Edits to a minibinder against a bacterial phosphoribosyltransferase

The target is a bacterial phosphoribosyltransferase: MPTAEAVSAIFERITERYQEPVPIGGRCESNLFYRVEDLTEQDLNVCAEYVAWRIKNVIAPNVPELFLKLPGGYSFFAERLCTIYSELILGGREIPLEQYLESKLYNGHGEKYKGKCALLVTDVITTARSSLEAHTKATLRGIRVLCWATLIDRTFGPGPVSVVSAYTGAPVRVLTQIG

The starting binder is: MKKVYFNEETLEGLSPETKDKAVDAIAKALVDGIFDDGLNSKAQSYYYILELDEDGEPVKVSLRAEKK

Folding the sequences together gives this model.
């Protein structure tokens, strides 16, 4: 299994450091910018395996039945995570990966995933606005969101996650913190 | 204009297309309330009021706090 040190070394290679804060999305600024689009396929496999084992341990005994990829990603992390999870943790059992926020995924077929356990996956969380919206829409369609999985969590602590839990009554976890 | 109070039964009674639009509107109202309008109480329960036009389309979503 990949170590936290191995993942950390990958991210040091893609970290740009600035003297002055630069925009990082979500109306946030930072002196650190992570070029996630520069992760190689091998880098993504290492990161995905690391995250997959952490997800398994945190969500046990629940098993994810659906991956929901948030829009705006800069890498193929969600695809690699879904493949790695299927191959290494579920013995090759395939799990659907759906692009979230396409209304037609939930229009007309709003019952398709009702009762399924899902993961929300994205490359970077800054303010969690998109993650909260996706979580809420999934919950209203009867999907149980087990956790949020990301390469980089740049939120200011658990604030948005706690607020989502209070409004929806469902626990939400952000499983990976890199950066 | 028909006012419909959101609850689980109300959402299930809508056509798939209307339900999908209502879900989108509710999610947006929640996000806007939390991030833009300062609705961030951990102890509050919330409900939604949908206003539908004659074709059953959501024209307005109102978020209300259950604190009376």
């Amino acid at each position: 299994m990949p170590t936290a040190e191995a993942v950390s070394a990958i991210f040091e290679r893609i970290t740009e450091r600035y003297q002055e804060p630069v925009p990082i999305g979500g109306r946030c600024e930072s002196n650190l910018f992570y070029r996630v689009e520069d992760l190689t396929e091998q880098d993504l496999n290492v990161c995905a395996e690391y995250v997959a084992w952490r997800i398994k341990n945190v969500i046990a005994p629940n098993v994810p039945e659906l991956f929901l990829k948030l829009p705006g990603g800069y890498s193929f992390f969600a695809e690699r995570l879904c493949t790695i999870y299927s191959e290494l943790i579920l013995g090759g059992r395939e799990i659907p990966l759906e692009q979230y926020l396409e209304s037609k995924l939930y229009n007309g077929h709003g019952e398709k995933y009702k009762g399924k356990c899902a993961l929300l996956v994205t490359d970077v969380i800054t303010t969690a606005r998109s993650s909260l919206e996706a979580h809420t829409k999934a919950t209203l369609r009867g999907i149980r969101v087990l956790c949020w999985a990301t390469l980089i969590d740049r939120t200011f602590g658990p604030g948005p996650v706690s607020v989502v839990s209070a409004y929806t009554g469902a626990p939400v976890r952000v499983l990976t913190q890199i950066g | 204009m028909k006012k419909v109070y959101f609850n689980e039964e109300t959402l299930e009674g809508l056509s798939p297309e209307t339900k999908d639009k209502a879900v989108d509107a509710i999610a947006k109202a929640l996000v806007d309330g939390i991030f833009d309008d300062g609705l961030n109480s951990k102890a509050q329960s919330y409900y939604y009021i949908l206003e539908l036009d004659e074709d059953g389309e959501p024209v307005k979503v109102s978020l209300r706090a259950e604190k009376k």

All structures and outcomes described here are computed predictions, unverified by measurement.

The first mutant, V23R in the binder's second helix, ranks higher than the start. Valine rests against target K137, L140 and R141. Arginine gives up K137 but adds a salt bridge to target E111 and a hydrogen bond to the L140 backbone. Its long, charged side chain probably suits this spot, although the pose also shifts and other contacts change. This mutant becomes the baseline, the best design so far, on which further edits are made.

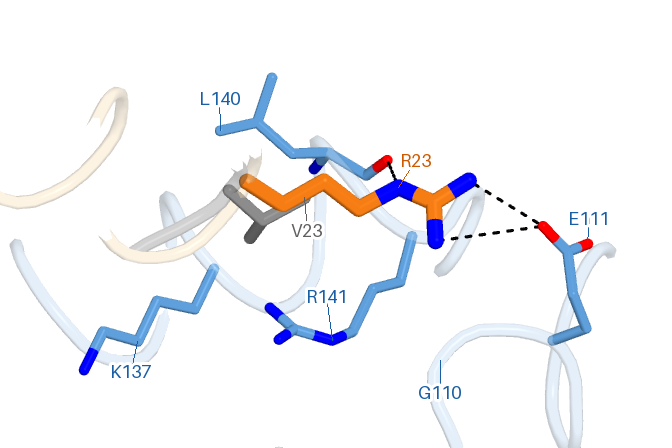
V23R, with the old side chain gray, the new one orange, and target residues including E111, L140 and R141 blue. Here and below, any dashes link polar atoms that lie close in one sampled model; some don't hold up in repeat predictions, and the text doesn't count them.

L30F, farther along that helix, is predicted to be harmful. Leucine touches target Y167, and phenylalanine reaches L132 and T136 as well. The added contacts do not explain the setback, and leucine stays.

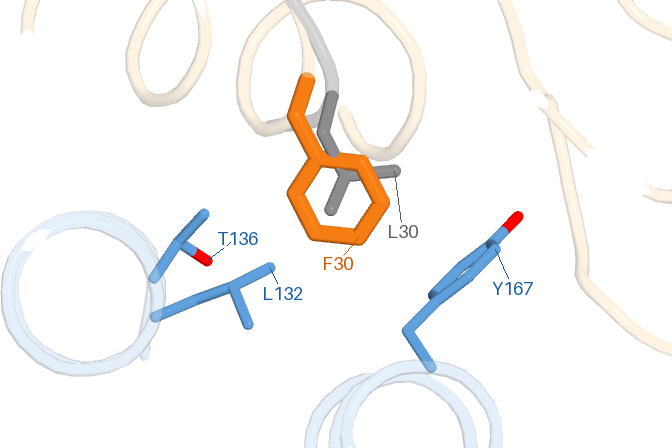
L30F beside target L132, T136 and Y167.

With K19Y, early in the second helix, the design ranks far lower. Lysine only grazes target E111, yet the mutant cannot be placed reliably on the target. Losing a positive charge near E111 or adding a bulky ring might be responsible. The baseline keeps lysine.

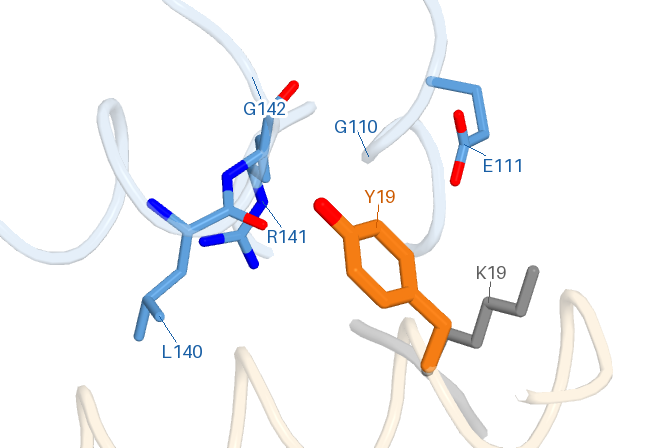
K19Y laid onto the earlier design's pose, near target E111, L140 and R141.

I26A comes out far ahead in the prediction and joins the baseline. In the second helix, isoleucine lies against target L140, which alanine hardly reaches. The binder shifts, and its E8 gains a salt bridge to target K114. A smaller side chain may let the helix settle into a better position, outweighing the local packing it gives up.

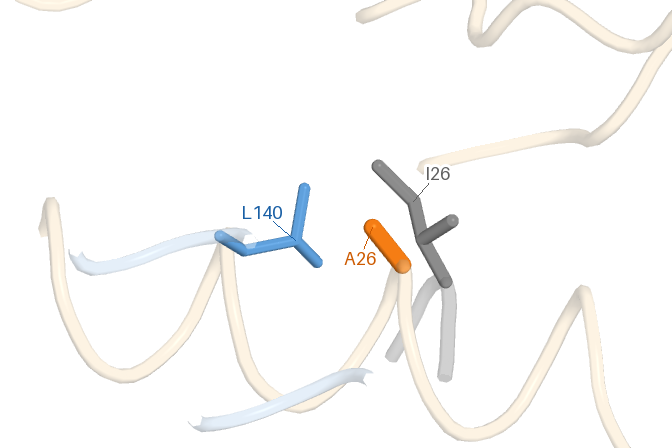
I26A next to target L140.

Together, A27I and S41Q are predicted to be severely damaging, and neither is kept. Binder A27, in the second helix, sits against target T136 and K137, while loop residue S41 hydrogen-bonds to the target's A166 backbone and touches Y167. The mutant has no dependable pose. Branched isoleucine could crowd the helix contact, but the two edits cannot be judged separately.

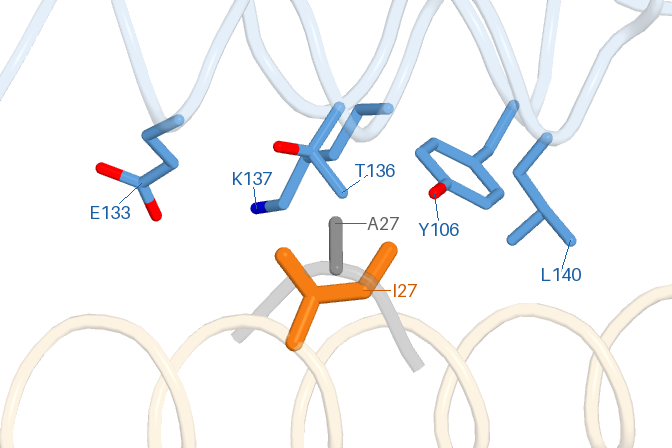
A27I among target E133, T136, K137 and L140.

L30F is tried on the present baseline, and predicted affinity rises. Leucine here touches only target T136; phenylalanine adds L132, which binder I34 now meets too. Only I26A distinguishes this background from the earlier attempt, so the shift that accompanied it plausibly lets the ring fit. The same edit can have opposite effects in different surroundings. L30F is carried forward.

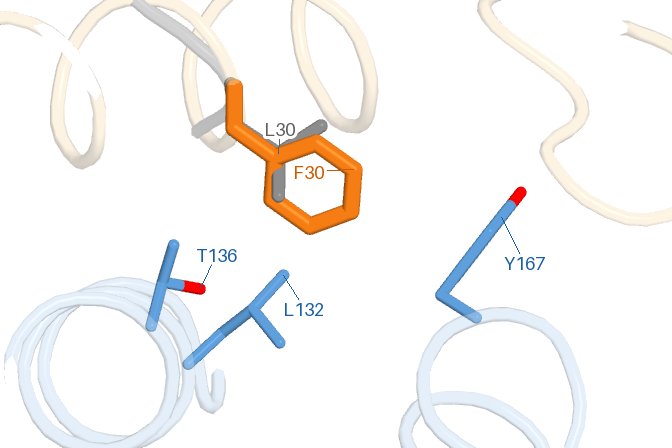
L30F with target L132, T136 and Y167.

D20T, in the second helix, ranks far lower and is dropped. Aspartate hydrogen-bonds to the backbone of target G108, H109 and G110 and forms a salt bridge with R141. Threonine retains only the packing against target Y106. A carboxylate can accept hydrogen bonds from a loop's backbone while pairing with arginine, a double role that a neutral hydroxyl probably cannot fill.

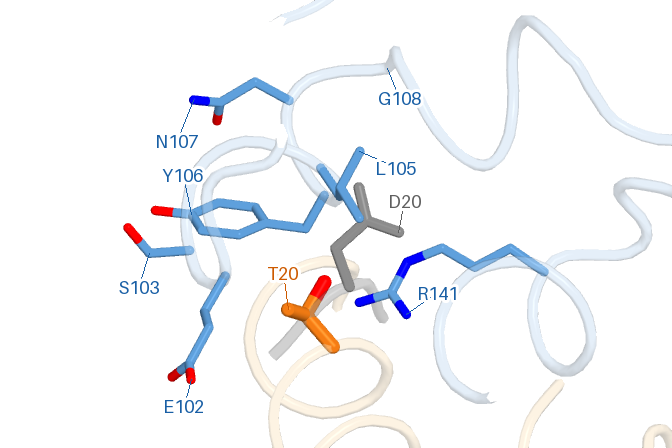
D20T near target Y106, N107, G108 and R141.

The pair F35L and L39Y comes out behind in the prediction. At binder position 35, late in the second helix, leucine still meets target R129 and L132. In the following loop, L39 brushes target Y167, whereas tyrosine finds no lasting partner. These small differences do not show which edit is costly, and both are set aside.

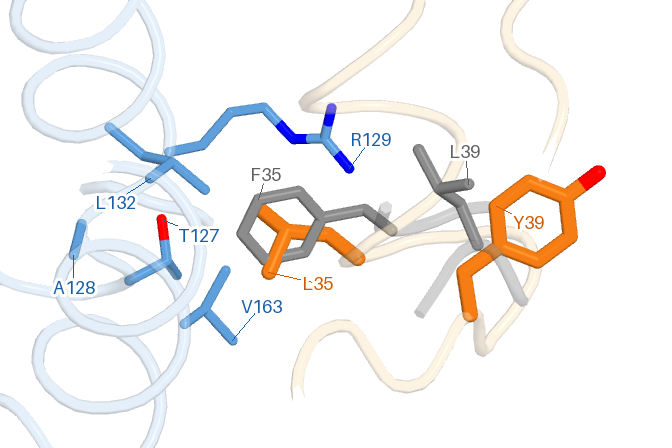
F35L and L39Y with target residues including R129, L132 and V163.

Combining K28E with S41P is predicted to be advantageous, and both enter the baseline. In the binder's loop, proline trades serine's hydrogen bond to the target's Y167 backbone for packing against that residue. On the helix, lysine scarcely contacts target E133, and glutamate puts a like charge near it, normally a liability. Elsewhere, binder E17 gains contact with target G108, and binder F35 with target T127 and A128. Proline may stiffen the loop usefully, but neither edit can be credited alone.

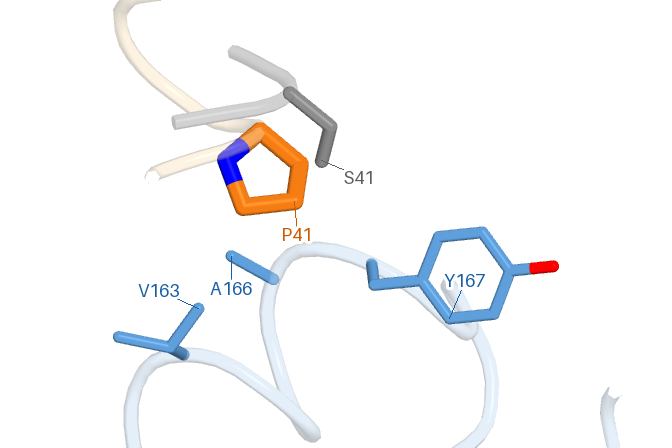
S41P beside target V163, A166 and Y167.

Predicted affinity falls with A27S. Serine keeps alanine's contacts with target T136 and K137 and adds a hydrogen bond to the E133 backbone, while binder F35 loses target A128. Burying a hydroxyl in a snug site may cost more than the new bond repays, so alanine remains.

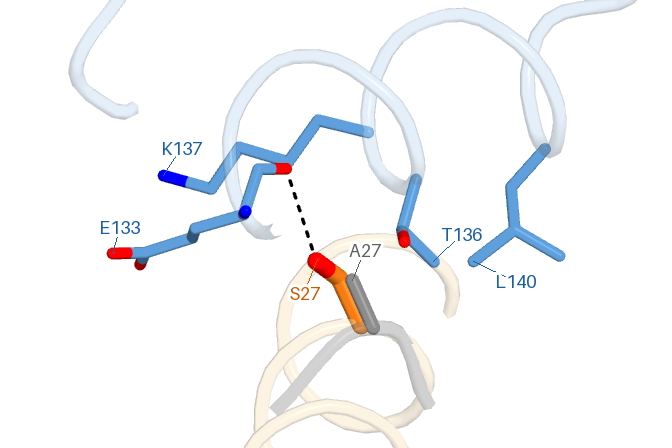
A27S with target E133, T136, K137 and L140.

The mutant carrying E8Y and D20F ranks far lower and is discarded. It yields no trustworthy pose. The edits remove the first helix's acidic partner for target K114 and the aspartate that holds target G108 to G110 and R141. Given D20T, losing the aspartate could be enough, though E8Y may contribute.

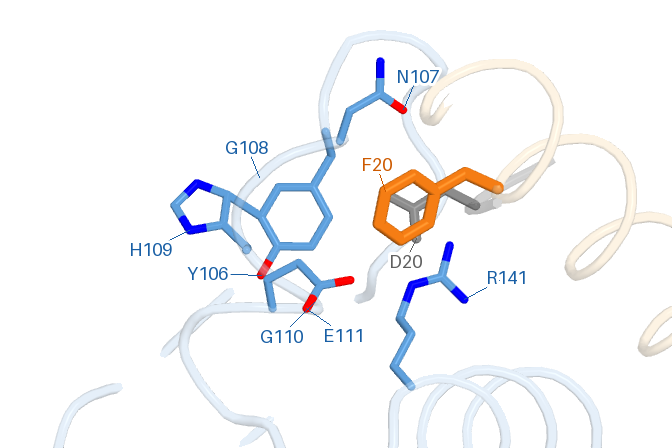
D20F near target Y106 through E111 and R141.

N40I, in the loop after the second helix, is predicted to be very harmful. Asparagine has no consistent target contact; isoleucine reaches target Y167, while binder F35 loses target A128. The contacts hardly account for so large an effect. Asparagine, which is retained, may support a loop shape that isoleucine adopts poorly.

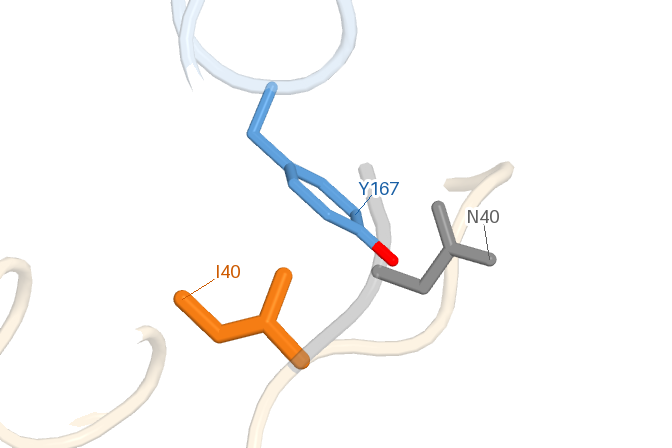
N40I near target Y167, with the old binder laid onto the new pose.

When E8I accompanies D36W, predicted affinity falls. The binder's salt bridges to target K114 and R129 give way to an isoleucine against target R141 and a tryptophan that only skims R129. Binder F35 also loses target T127 and A128. The new hydrophobic contact apparently fails to cover these losses, and neither edit is adopted.

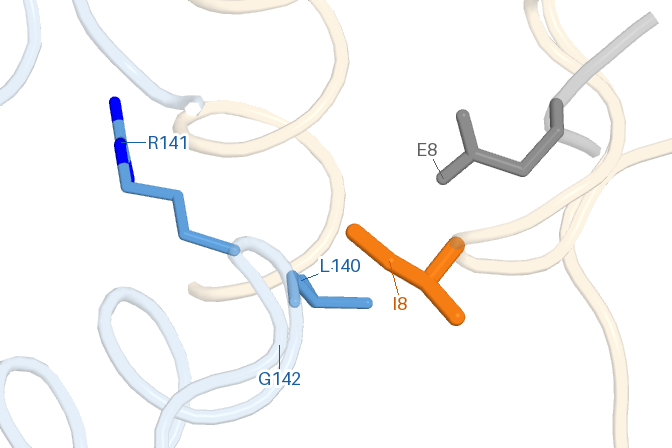
E8I near target L140, R141 and G142, with the old binder laid onto the new pose.

D36S alone is predicted to be harmless, ranking about level with the baseline, which stays unchanged. Serine gives up the salt bridge to target R129 and barely reaches it. This bridge at the end of the helix therefore seems dispensable, suggesting that the previous mutant suffered from E8I, tryptophan's bulk, or both.

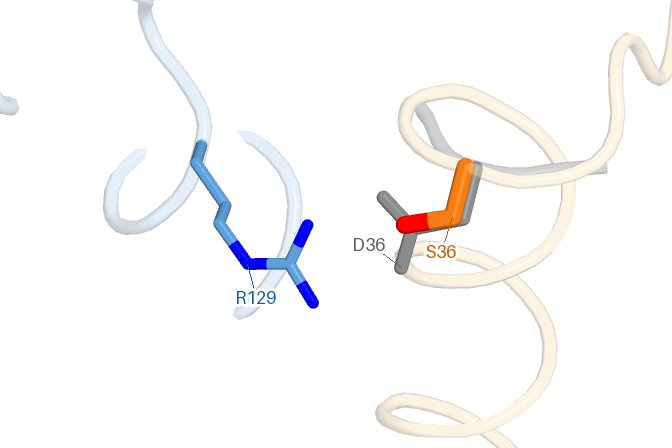
D36S beside target R129.

A27M comes out far behind in the prediction and is not kept. Alanine fits against target T136 and K137, but with methionine no reliable pose emerges. Alongside the serine and isoleucine mutants, this suggests room for little more than a methyl group.

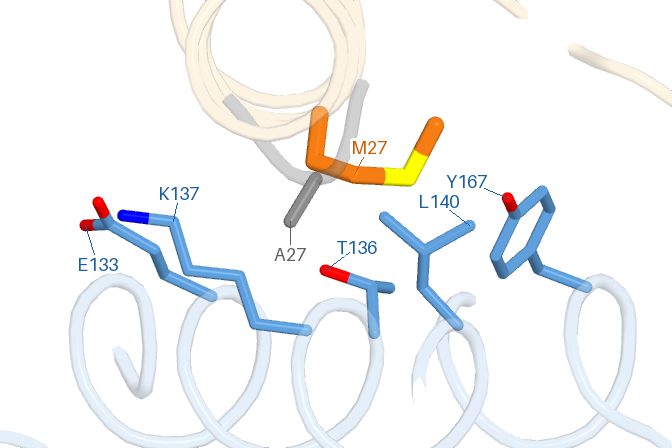
A27M among target E133, T136, K137, L140 and Y167.

With E28W and D32N, both in the second helix, predicted affinity falls sharply. Tryptophan removes the like charge near target E133 but makes little contact, and asparagine reduces a salt bridge with target R129 to a hydrogen bond. The pose shifts, costing binder P16 and E17 their contact with target G108, and binder D20 its bond to target H109. Either edit could be responsible, and the baseline stands.

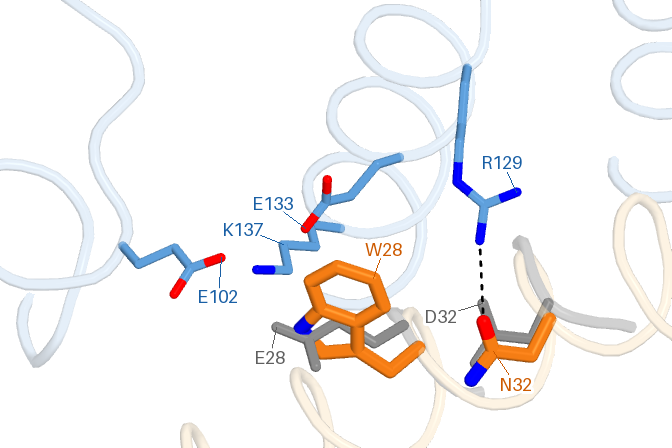
E28W and D32N with target E102, R129, E133 and K137.

F35D is predicted to be strongly damaging and is rejected. Phenylalanine spreads across target T127, A128, R129 and L132. Aspartate offers only a salt bridge to R129, while binder D36 loses its own. A charge pair seemingly cannot replace the ring's broad nonpolar surface.

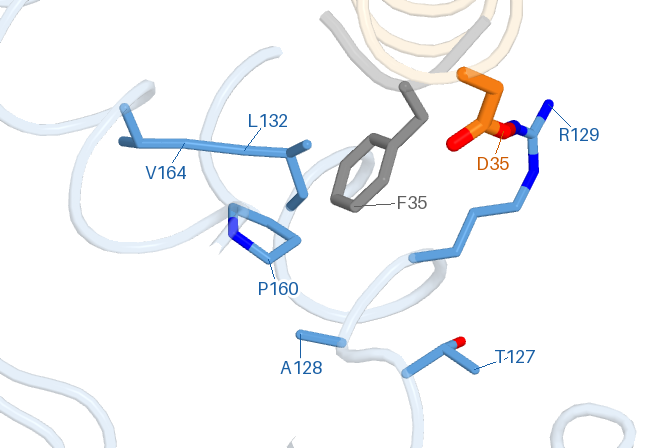
F35D with target residues including T127, A128, R129 and L132.

The best design overall carries V23R, I26A, K28E, L30F and S41P, ranks far higher than the start, and has a confidently predicted interface. Its sequence is: MKKVYFNEETLEGLSPETKDKARDAAAEAFVDGIFDDGLNPKAQSYYYILELDEDGEPVKVSLRAEKK

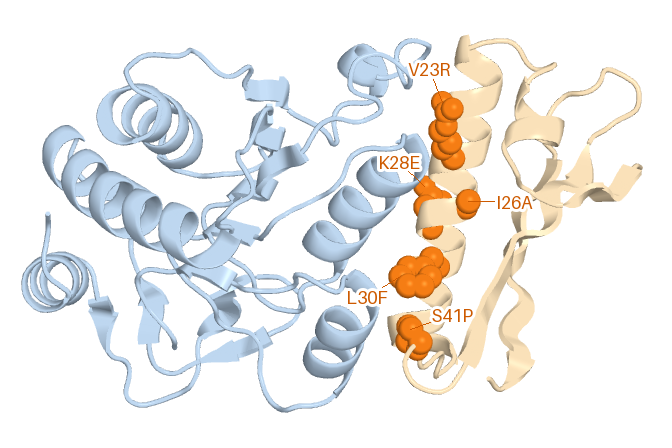
The whole final complex, with the target pale blue, the binder pale orange, and side chains that differ from the start as orange spheres.

The predictions favor a binder whose second helix combines charged anchors with closely fitted nonpolar side chains. Near one end, they favor aspartate at binder position 20, for the target's G108 to G110 backbone and R141, and arginine at 23, for target E111 and L140. In the middle, they favor alanine at 26 and 27, facing target L140, T136 and K137. Farther along, phenylalanines at 30 and 35 cover the patch around target L132, although the ring at 30 helps only with alanine at 26.

Less certain, because the evidence comes from paired edits, are the binder's acidic residues at 8 and 32, facing target K114 and R129, its glutamate at 28, and its proline at 41, against target Y167. Binder position 36 tolerates serine. The predictions argue against enlarging binder A27, removing the carboxylate at 20, or placing aspartate at 35, tyrosine at 19 or isoleucine at 40.